The target is a HEAT repeat domain-containing protein from Bacteroidales. Its site is a largely helical surface where hydrophobic side chains lie among acidic ones.

Target sequence: MEKIDEFRNTLAMPLSKLSIDKLVQEICLHPEYLKDMYQLISDDKIVVSWRAIWACEKVSEQHPGWFVPLQDDIIRRLLTCWHDGSKRLFLSILYNVPVSTPISIDLLNYCLDHMLAPQESIGVQALAIRMAYRLCKCEPELLKELQLILENADTEYYSTGVKTTIRNILKKINK

Starting minibinder: MTDAERKAMLRTLIAQRKVRLAELTREIAELERLGDPALKPRLKRVVRAAMKVIIEILQYKWQLQ

This is the structural model for those sequences.
Amino acid sequence: MEKIDEFRNTLAMPLSKLSIDKLVQEICLHPEYLKDMYQLISDDKIVVSWRAIWACEKVSEQHPGWFVPLQDDIIRRLLTCWHDGSKRLFLSILYNVPVSTPISIDLLNYCLDHMLAPQESIGVQALAIRMAYRLCKCEPELLKELQLILENADTEYYSTGVKTTIRNILKKINK
Amino acid sequence: MTDAERKAMLRTLIAQRKVRLAELTREIAELERLGDPALKPRLKRVVRAAMKVIIEILQYKWQLQ
């Protein structure tokens, strides 16, 4: 049985029997298996696809450098993604990866459009704010405008988690 | 188009966008000074437009490299 098929079968298991941590440990010990897990992001079944992204996100926490060559592909997947859990996980992987220069304008625009969008989940909004800050740091004029956006956000409209993220980022900008 | 002509055109585009950015920046400052809650939707639109102009300027600057 090929490794990708073994991974697909594991990701399709009931949640009570699934151990993402075991899959992550295996990939960390055998880096060549990352390609098999990454391919499963394109699986036809959403359960398999988003759990593959979940495993990749956990790997990216330990080995962010392994995702540098995948960065552009992950951005393209994020831009067309409708599934909330997948969006959050893609943003998390991108946040773990070192920022390259020149920065991705598509990613910056995505983050600016979604960070204060009330229809987005708290997790997506918070990560988009943090990512926008990392990207805007590369250019003082962008950082100034990000500061204005965040200072003028309608706080009554946002969750505690988003408000805390805004406050923390404004603190970093003003330092 | 020569490289010199391309760069001159890019510098002209940057200058035009900087004029627009200055206009938007003044409008943001006025909306902030007024502090009218009814104007918050307008403030949001103007701030996002300013960000868009800054991104355009950045992209032109990268093409000058």

All structures and outcomes described here are computed predictions, and none has been measured.

The binder has 65 residues, so every residue numbered above 100 is the target's. Binder helix 2 lies across the target's I105, L108, L112, L142 and I149, with D113, E141 and E145 alongside. The starting design is the first running best.

## Mutant 1: V47I, R48V, M51I

On helix 2, V47 touches the target's I149, R48 forms a salt bridge with D113, and M51 rests against L112, E145 and I149. With all three replaced, predicted affinity is about unchanged, and the start is retained. The binder shifts: I47 adds E145 and L148, V48 loses the salt bridge, and I51 gives up I149. Gains and losses may cancel.

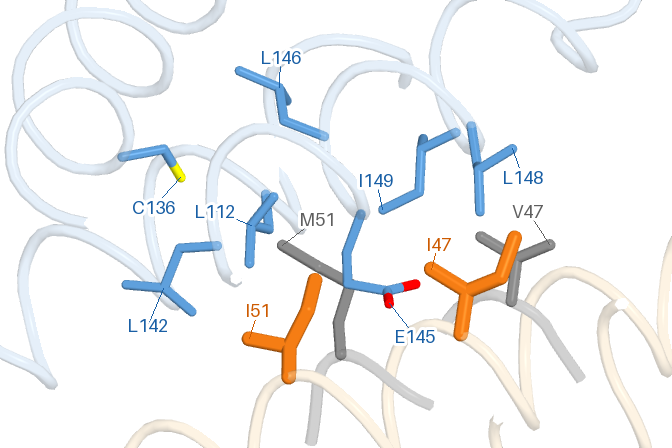
M51I and V47I near target L112, E145, L148 and I149, with old side chains gray, new ones orange and target residues blue. Dashes in these pictures mark polar contacts in a single prediction; the text counts only contacts that most of the models share.

## Mutant 2: I28K, M51Q, L58K

I28, on helix 1, grazes the target's E145 and L148, while M51 sits mid-interface and L58 covers L142. The mutant underperforms the start in silico by a wide margin and is dropped. It cannot be placed reliably on the target. Putting polar groups against hydrophobic surface is a likely cause, though no single substitution can be blamed.

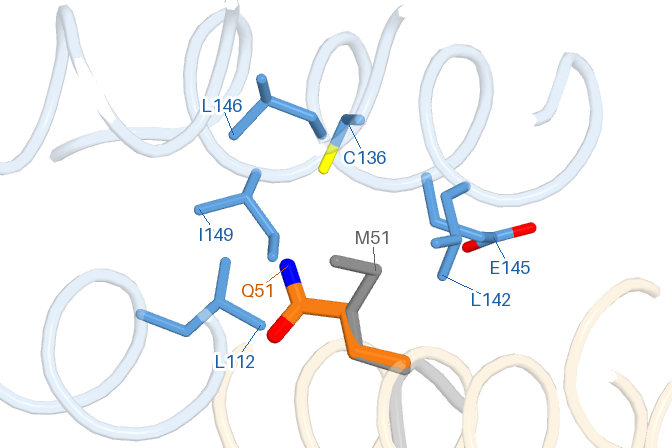
M51Q laid onto the earlier design's pose, among target L112, L142, E145 and I149.

## Mutant 3: V47P, M51R, L58M

The three original residues together cover the target's L112, L142, E145 and I149. Computed binding goes down sharply, so the start stays. No trustworthy binding arrangement emerges. Proline may distort helix 2, and arginine may bury a charge, but their effects are not separated from that of L58M.

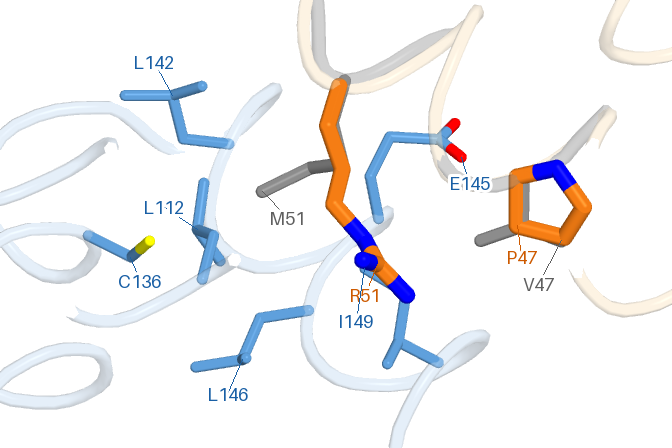
M51R and V47P laid onto the earlier design's pose, beside target L112, L142, E145 and I149.

## Mutant 4: V47L

The binder's V47 reaches only the target's I149. With leucine there, predicted affinity increases greatly, and this mutant becomes the running best. L47 touches L148 and N152 as well as I149. Its extra length probably covers more of the target helix, and leucine also suits a helical backbone better than valine does.

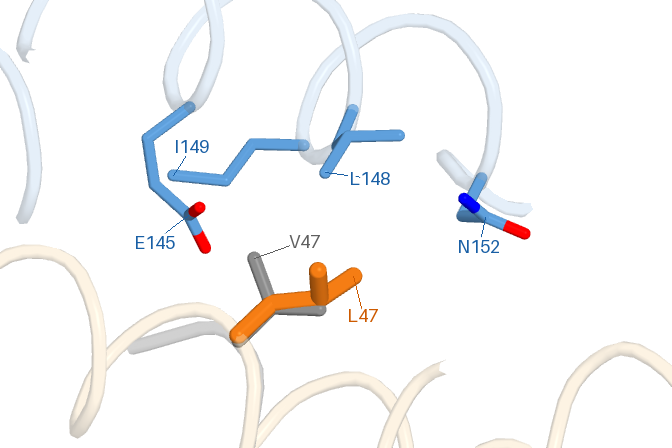
V47L with target E145, L148, I149 and N152.

## Mutant 5: E32Q, K52N, L58V

E32, on helix 1, brushes the target's L148 and N152. On helix 2, K52 has no lasting partner, and L58 touches E139 and L142. The combination is a better predicted binder than the running best, and all three substitutions are carried forward. Each position keeps the same partners or lack of them, so the contacts do not explain the gain.

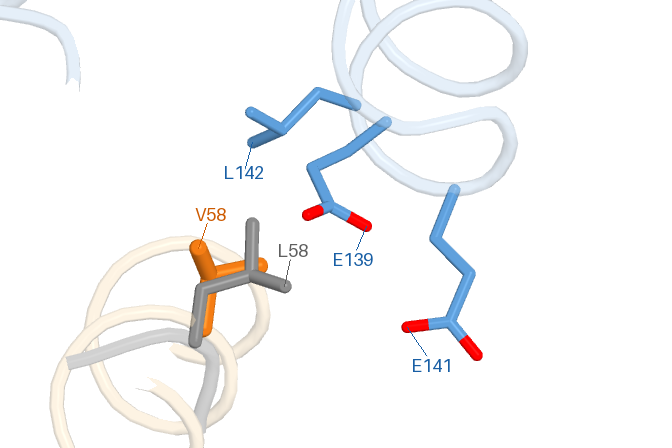
L58V with target E139, E141 and L142.

## Mutant 6: Q32E

This substitution restores glutamate where Q32 skims the target's L148 and N152. Computed binding holds about level, and glutamine stays. E32 gains a hydrogen bond to N152, with no evident benefit. The previous gain therefore probably owes more to K52N, L58V or both.

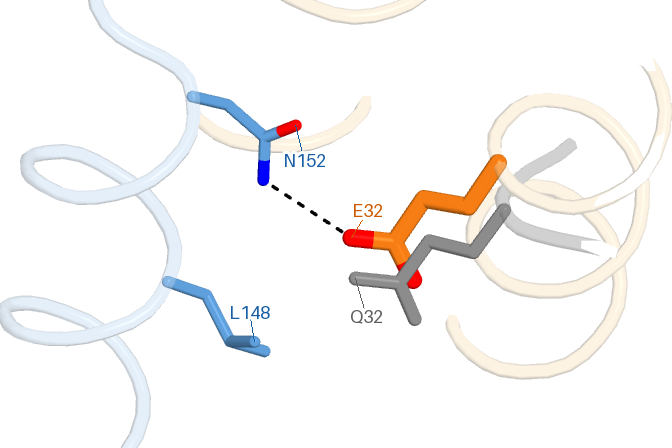
Q32E with target L148 and N152.

## Mutant 7: Q59E

Q59, late in helix 2, leans on the target's I105. The mutant performs much like the running best in silico and is not adopted. E59 keeps that contact, presumably because its shape is so close to glutamine's.

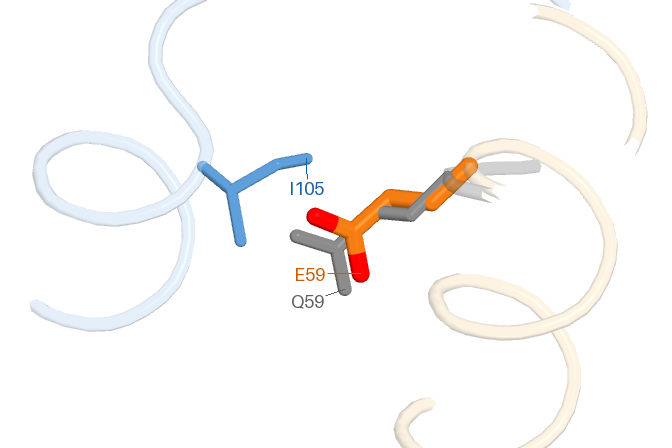
Q59E beside target I105.

## Mutant 8: Q59L

The same glutamine, against the target's I105, now becomes hydrophobic. Predicted affinity hardly moves, and Q59 remains. Leucine also touches I105. With amide, acid and hydrocarbon faring alike, this looks like a tolerant edge position.

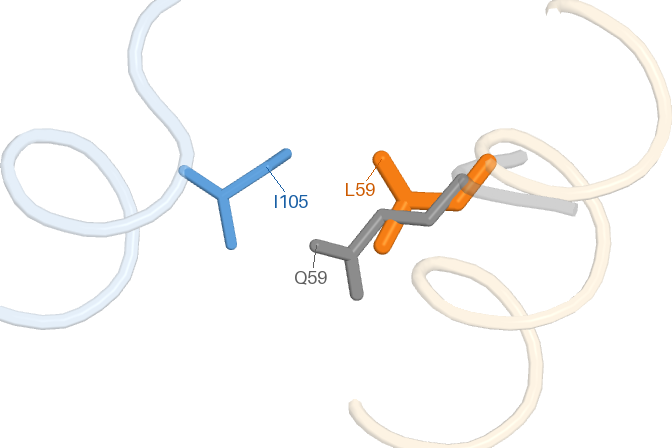
Q59L beside target I105.

## Mutant 9: R48K, I54P, Q59R

R48 touches the target's L112 and pairs with D113, I54 lies against E141, L142 and E145, and Q59 meets I105. This mutant is expected to be a far weaker binder and is discarded. K48 has no stable partner, while P54 and R59 keep the contacts of their positions and the binder's L21 gains E145. The lost salt bridge and a proline within helix 2 are both plausible causes.

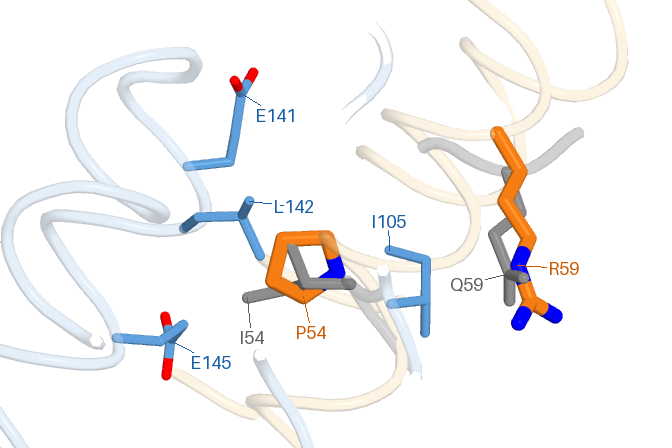
I54P and Q59R with target I105, E141, L142 and E145.

## Mutant 10: Q32H, I54Y, W62F

Q32 lightly contacts the target's L148 and N152, I54 faces E141, L142 and E145, and W62 covers P102, I103 and I105. Predicted affinity decreases steeply, leaving the running best in place. H32 hydrogen-bonds to N152 and Y54 keeps the same neighbours, but F62 loses I105 and the binder's L43 loses N152. Tyrosine may crowd the interface, or the smaller ring at 62 may cover too little.

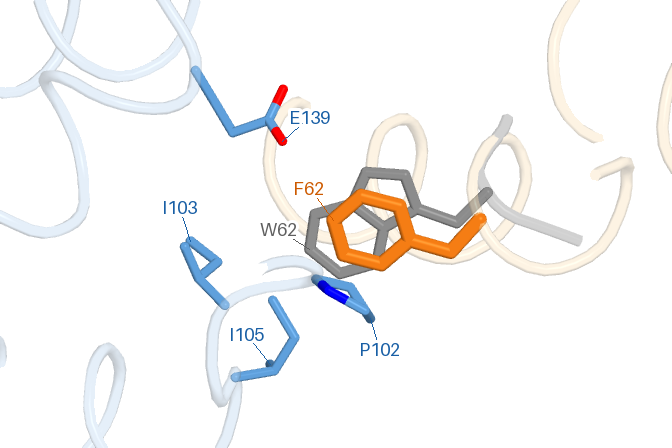
W62F with target P102, I103, I105 and E139.

## Mutant 11: Q32N, L47A, R48Y

Q32 sits at the fringe of the site, L47 spans the target's L148, I149 and N152, and R48 engages L112 and D113. The result is a much poorer predicted binder, and it is set aside. N32 makes no consistent contact, and A47 retains only L148. Y48 touches L112 and I149 and hydrogen-bonds to the L112 backbone, but the salt bridge is gone.

Elsewhere, the binder's I28, K44 and A50 pick up L148, N152 and E145, respectively. These additions apparently cannot make up for what is lost.

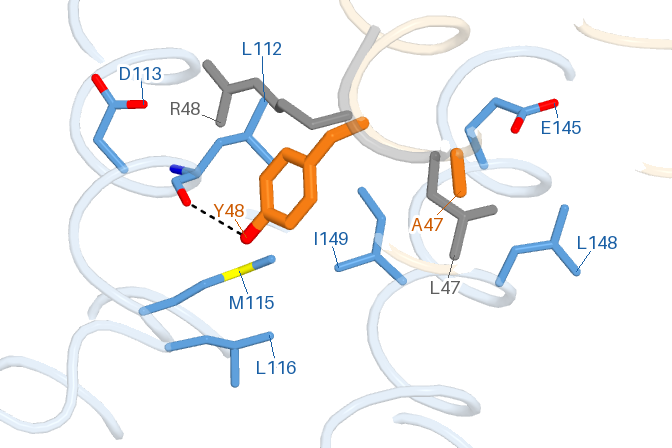
R48Y and L47A near target L112, D113, L148 and I149.

## Mutant 12: I54A

I54 places a branched hydrocarbon against the target's L142 and two glutamates, E141 and E145. The alanine mutant outperforms the running best in silico and replaces it. A54 touches only E141, but the binder's I55 now reaches L142 and V58 reaches E141. Removing bulk probably lets the neighbouring residues settle closer to the target.

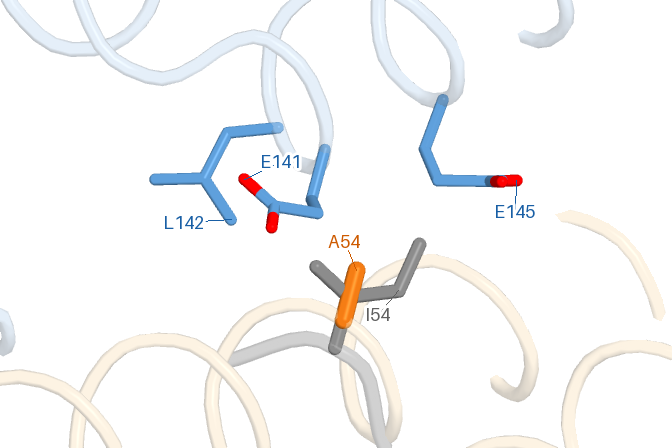
I54A with target E141, L142 and E145.

## Mutant 13: W62Y

In the running best, W62 covers the target's P102, I103 and I105 and hydrogen-bonds to E139. Tyrosine leaves computed binding about where it was, so tryptophan is kept. Y62 rests on P102 and E139, with hydrogen bonds to E139 and the I103 backbone. The added polar contact may offset the loss of I105, along with M51's loss of L142.

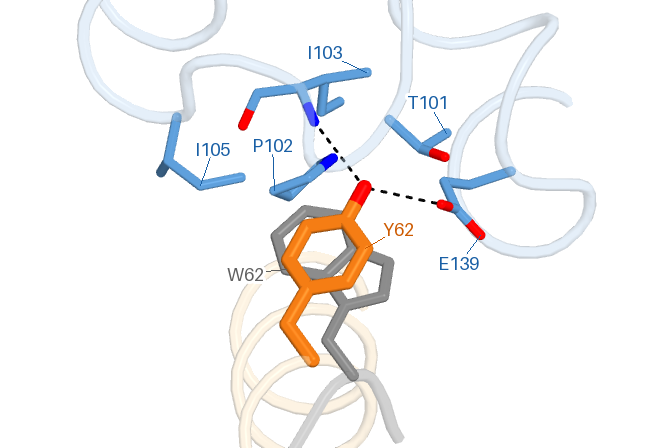
W62Y with target P102, I103, I105 and E139.

## Mutant 14: R48K, I55Y, K61D

R48 engages the target's N109, L112 and D113, I55 nestles among I105, L108 and L142, and K61 forms a salt bridge with E141. Computed binding goes down, and none of the substitutions is kept. K48 still pairs with D113 but loses L112 and the hydrogen bond to N109. D61 brings a negative charge close to E141.

Y55 leaves L108 and L142, touching I105 and I103 and hydrogen-bonding to the latter's backbone. Meanwhile Q59 loses I105, and W62 loses P102 and I103. Crowding by tyrosine and charge repulsion could both contribute.

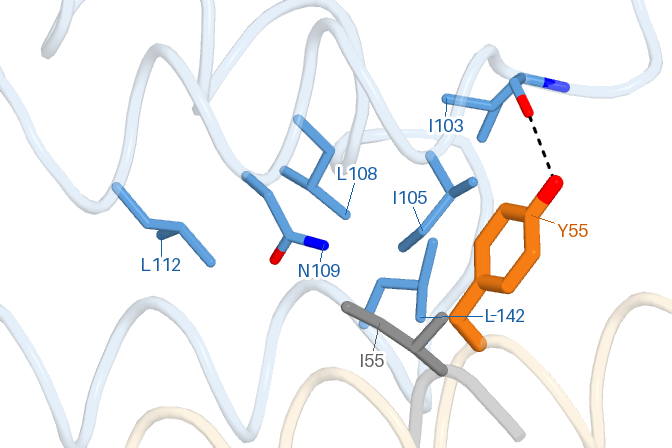
I55Y among target I103, I105, L108 and L142.

## Mutant 15: Q32E

With A54 in the running best, Q32 both touches and hydrogen-bonds to the target's N152. Glutamate gives a comparable predicted binder, and Q32 stays. E32 preserves both interactions, suggesting that charge matters little here.

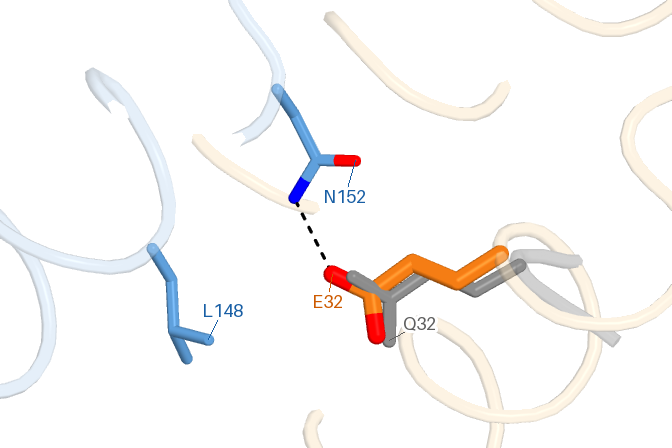
Q32E beside target L148 and N152.

## Mutant 16: L43F

L43, early in helix 2, contacts the target's N152. Predicted affinity is essentially the same with phenylalanine, so leucine is retained. F43 also touches N152, while the binder's L47 no longer does. The larger ring seems to redistribute contact without adding any.

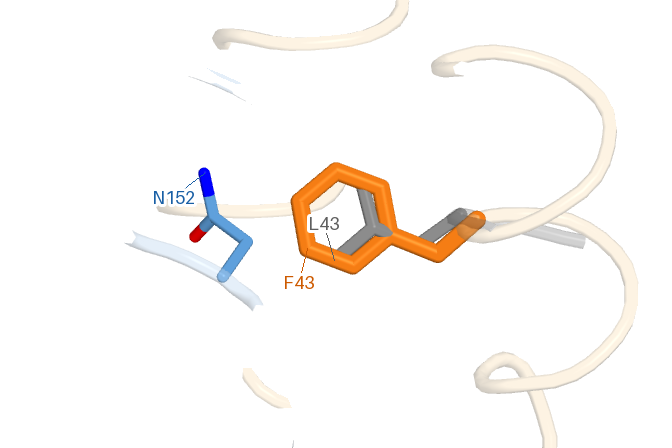
L43F beside target N152.

## The overall best and what the target favors

Mutant 12 is the overall best. It carries E32Q, V47L, K52N, I54A and L58V, has a confidently modelled interface, and is expected to be a much stronger binder than the start.

Final sequence: MTDAERKAMLRTLIAQRKVRLAELTREIAELQRLGDPALKPRLKRVLRAAMNVAIEIVQYKWQLQ

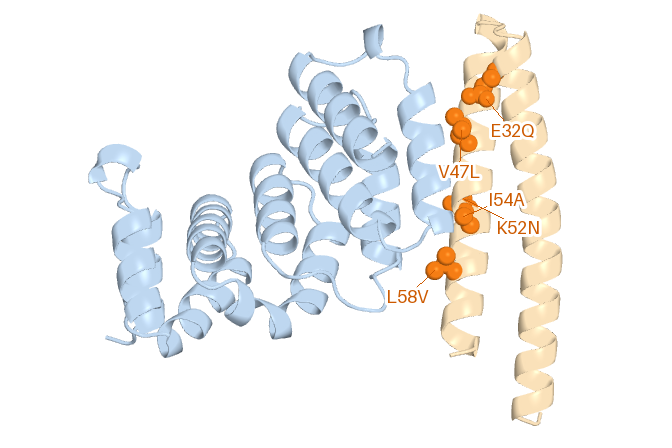
The whole final complex, with the target pale blue, the binder pale orange and side chains that differ from the start as orange spheres.

The predictions favor a binder helix that lays L47, M51, I55, V58 and W62 along the target's hydrophobic surface, from I149 to the P102 loop. The clearest preferences, each shown by a single substitution, are leucine over valine at 47 and alanine over isoleucine at 54. Position 62 accepts tryptophan or tyrosine, both aromatic hydrogen-bond donors, and positions 32, 43 and 59 tolerate the single substitutions tried.

Around this core, the modelled interface pairs the binder's K40, R48 and K61 with the target's D154, D113 and E141, respectively, which suggests keeping those positions positive. The predictions appear to disfavor proline in helix 2, polar residues at 51 and 58, alanine at 47, tyrosine at 54 or 55, and an acid at 61. These cautions are less certain, because each comes from mutants with several substitutions.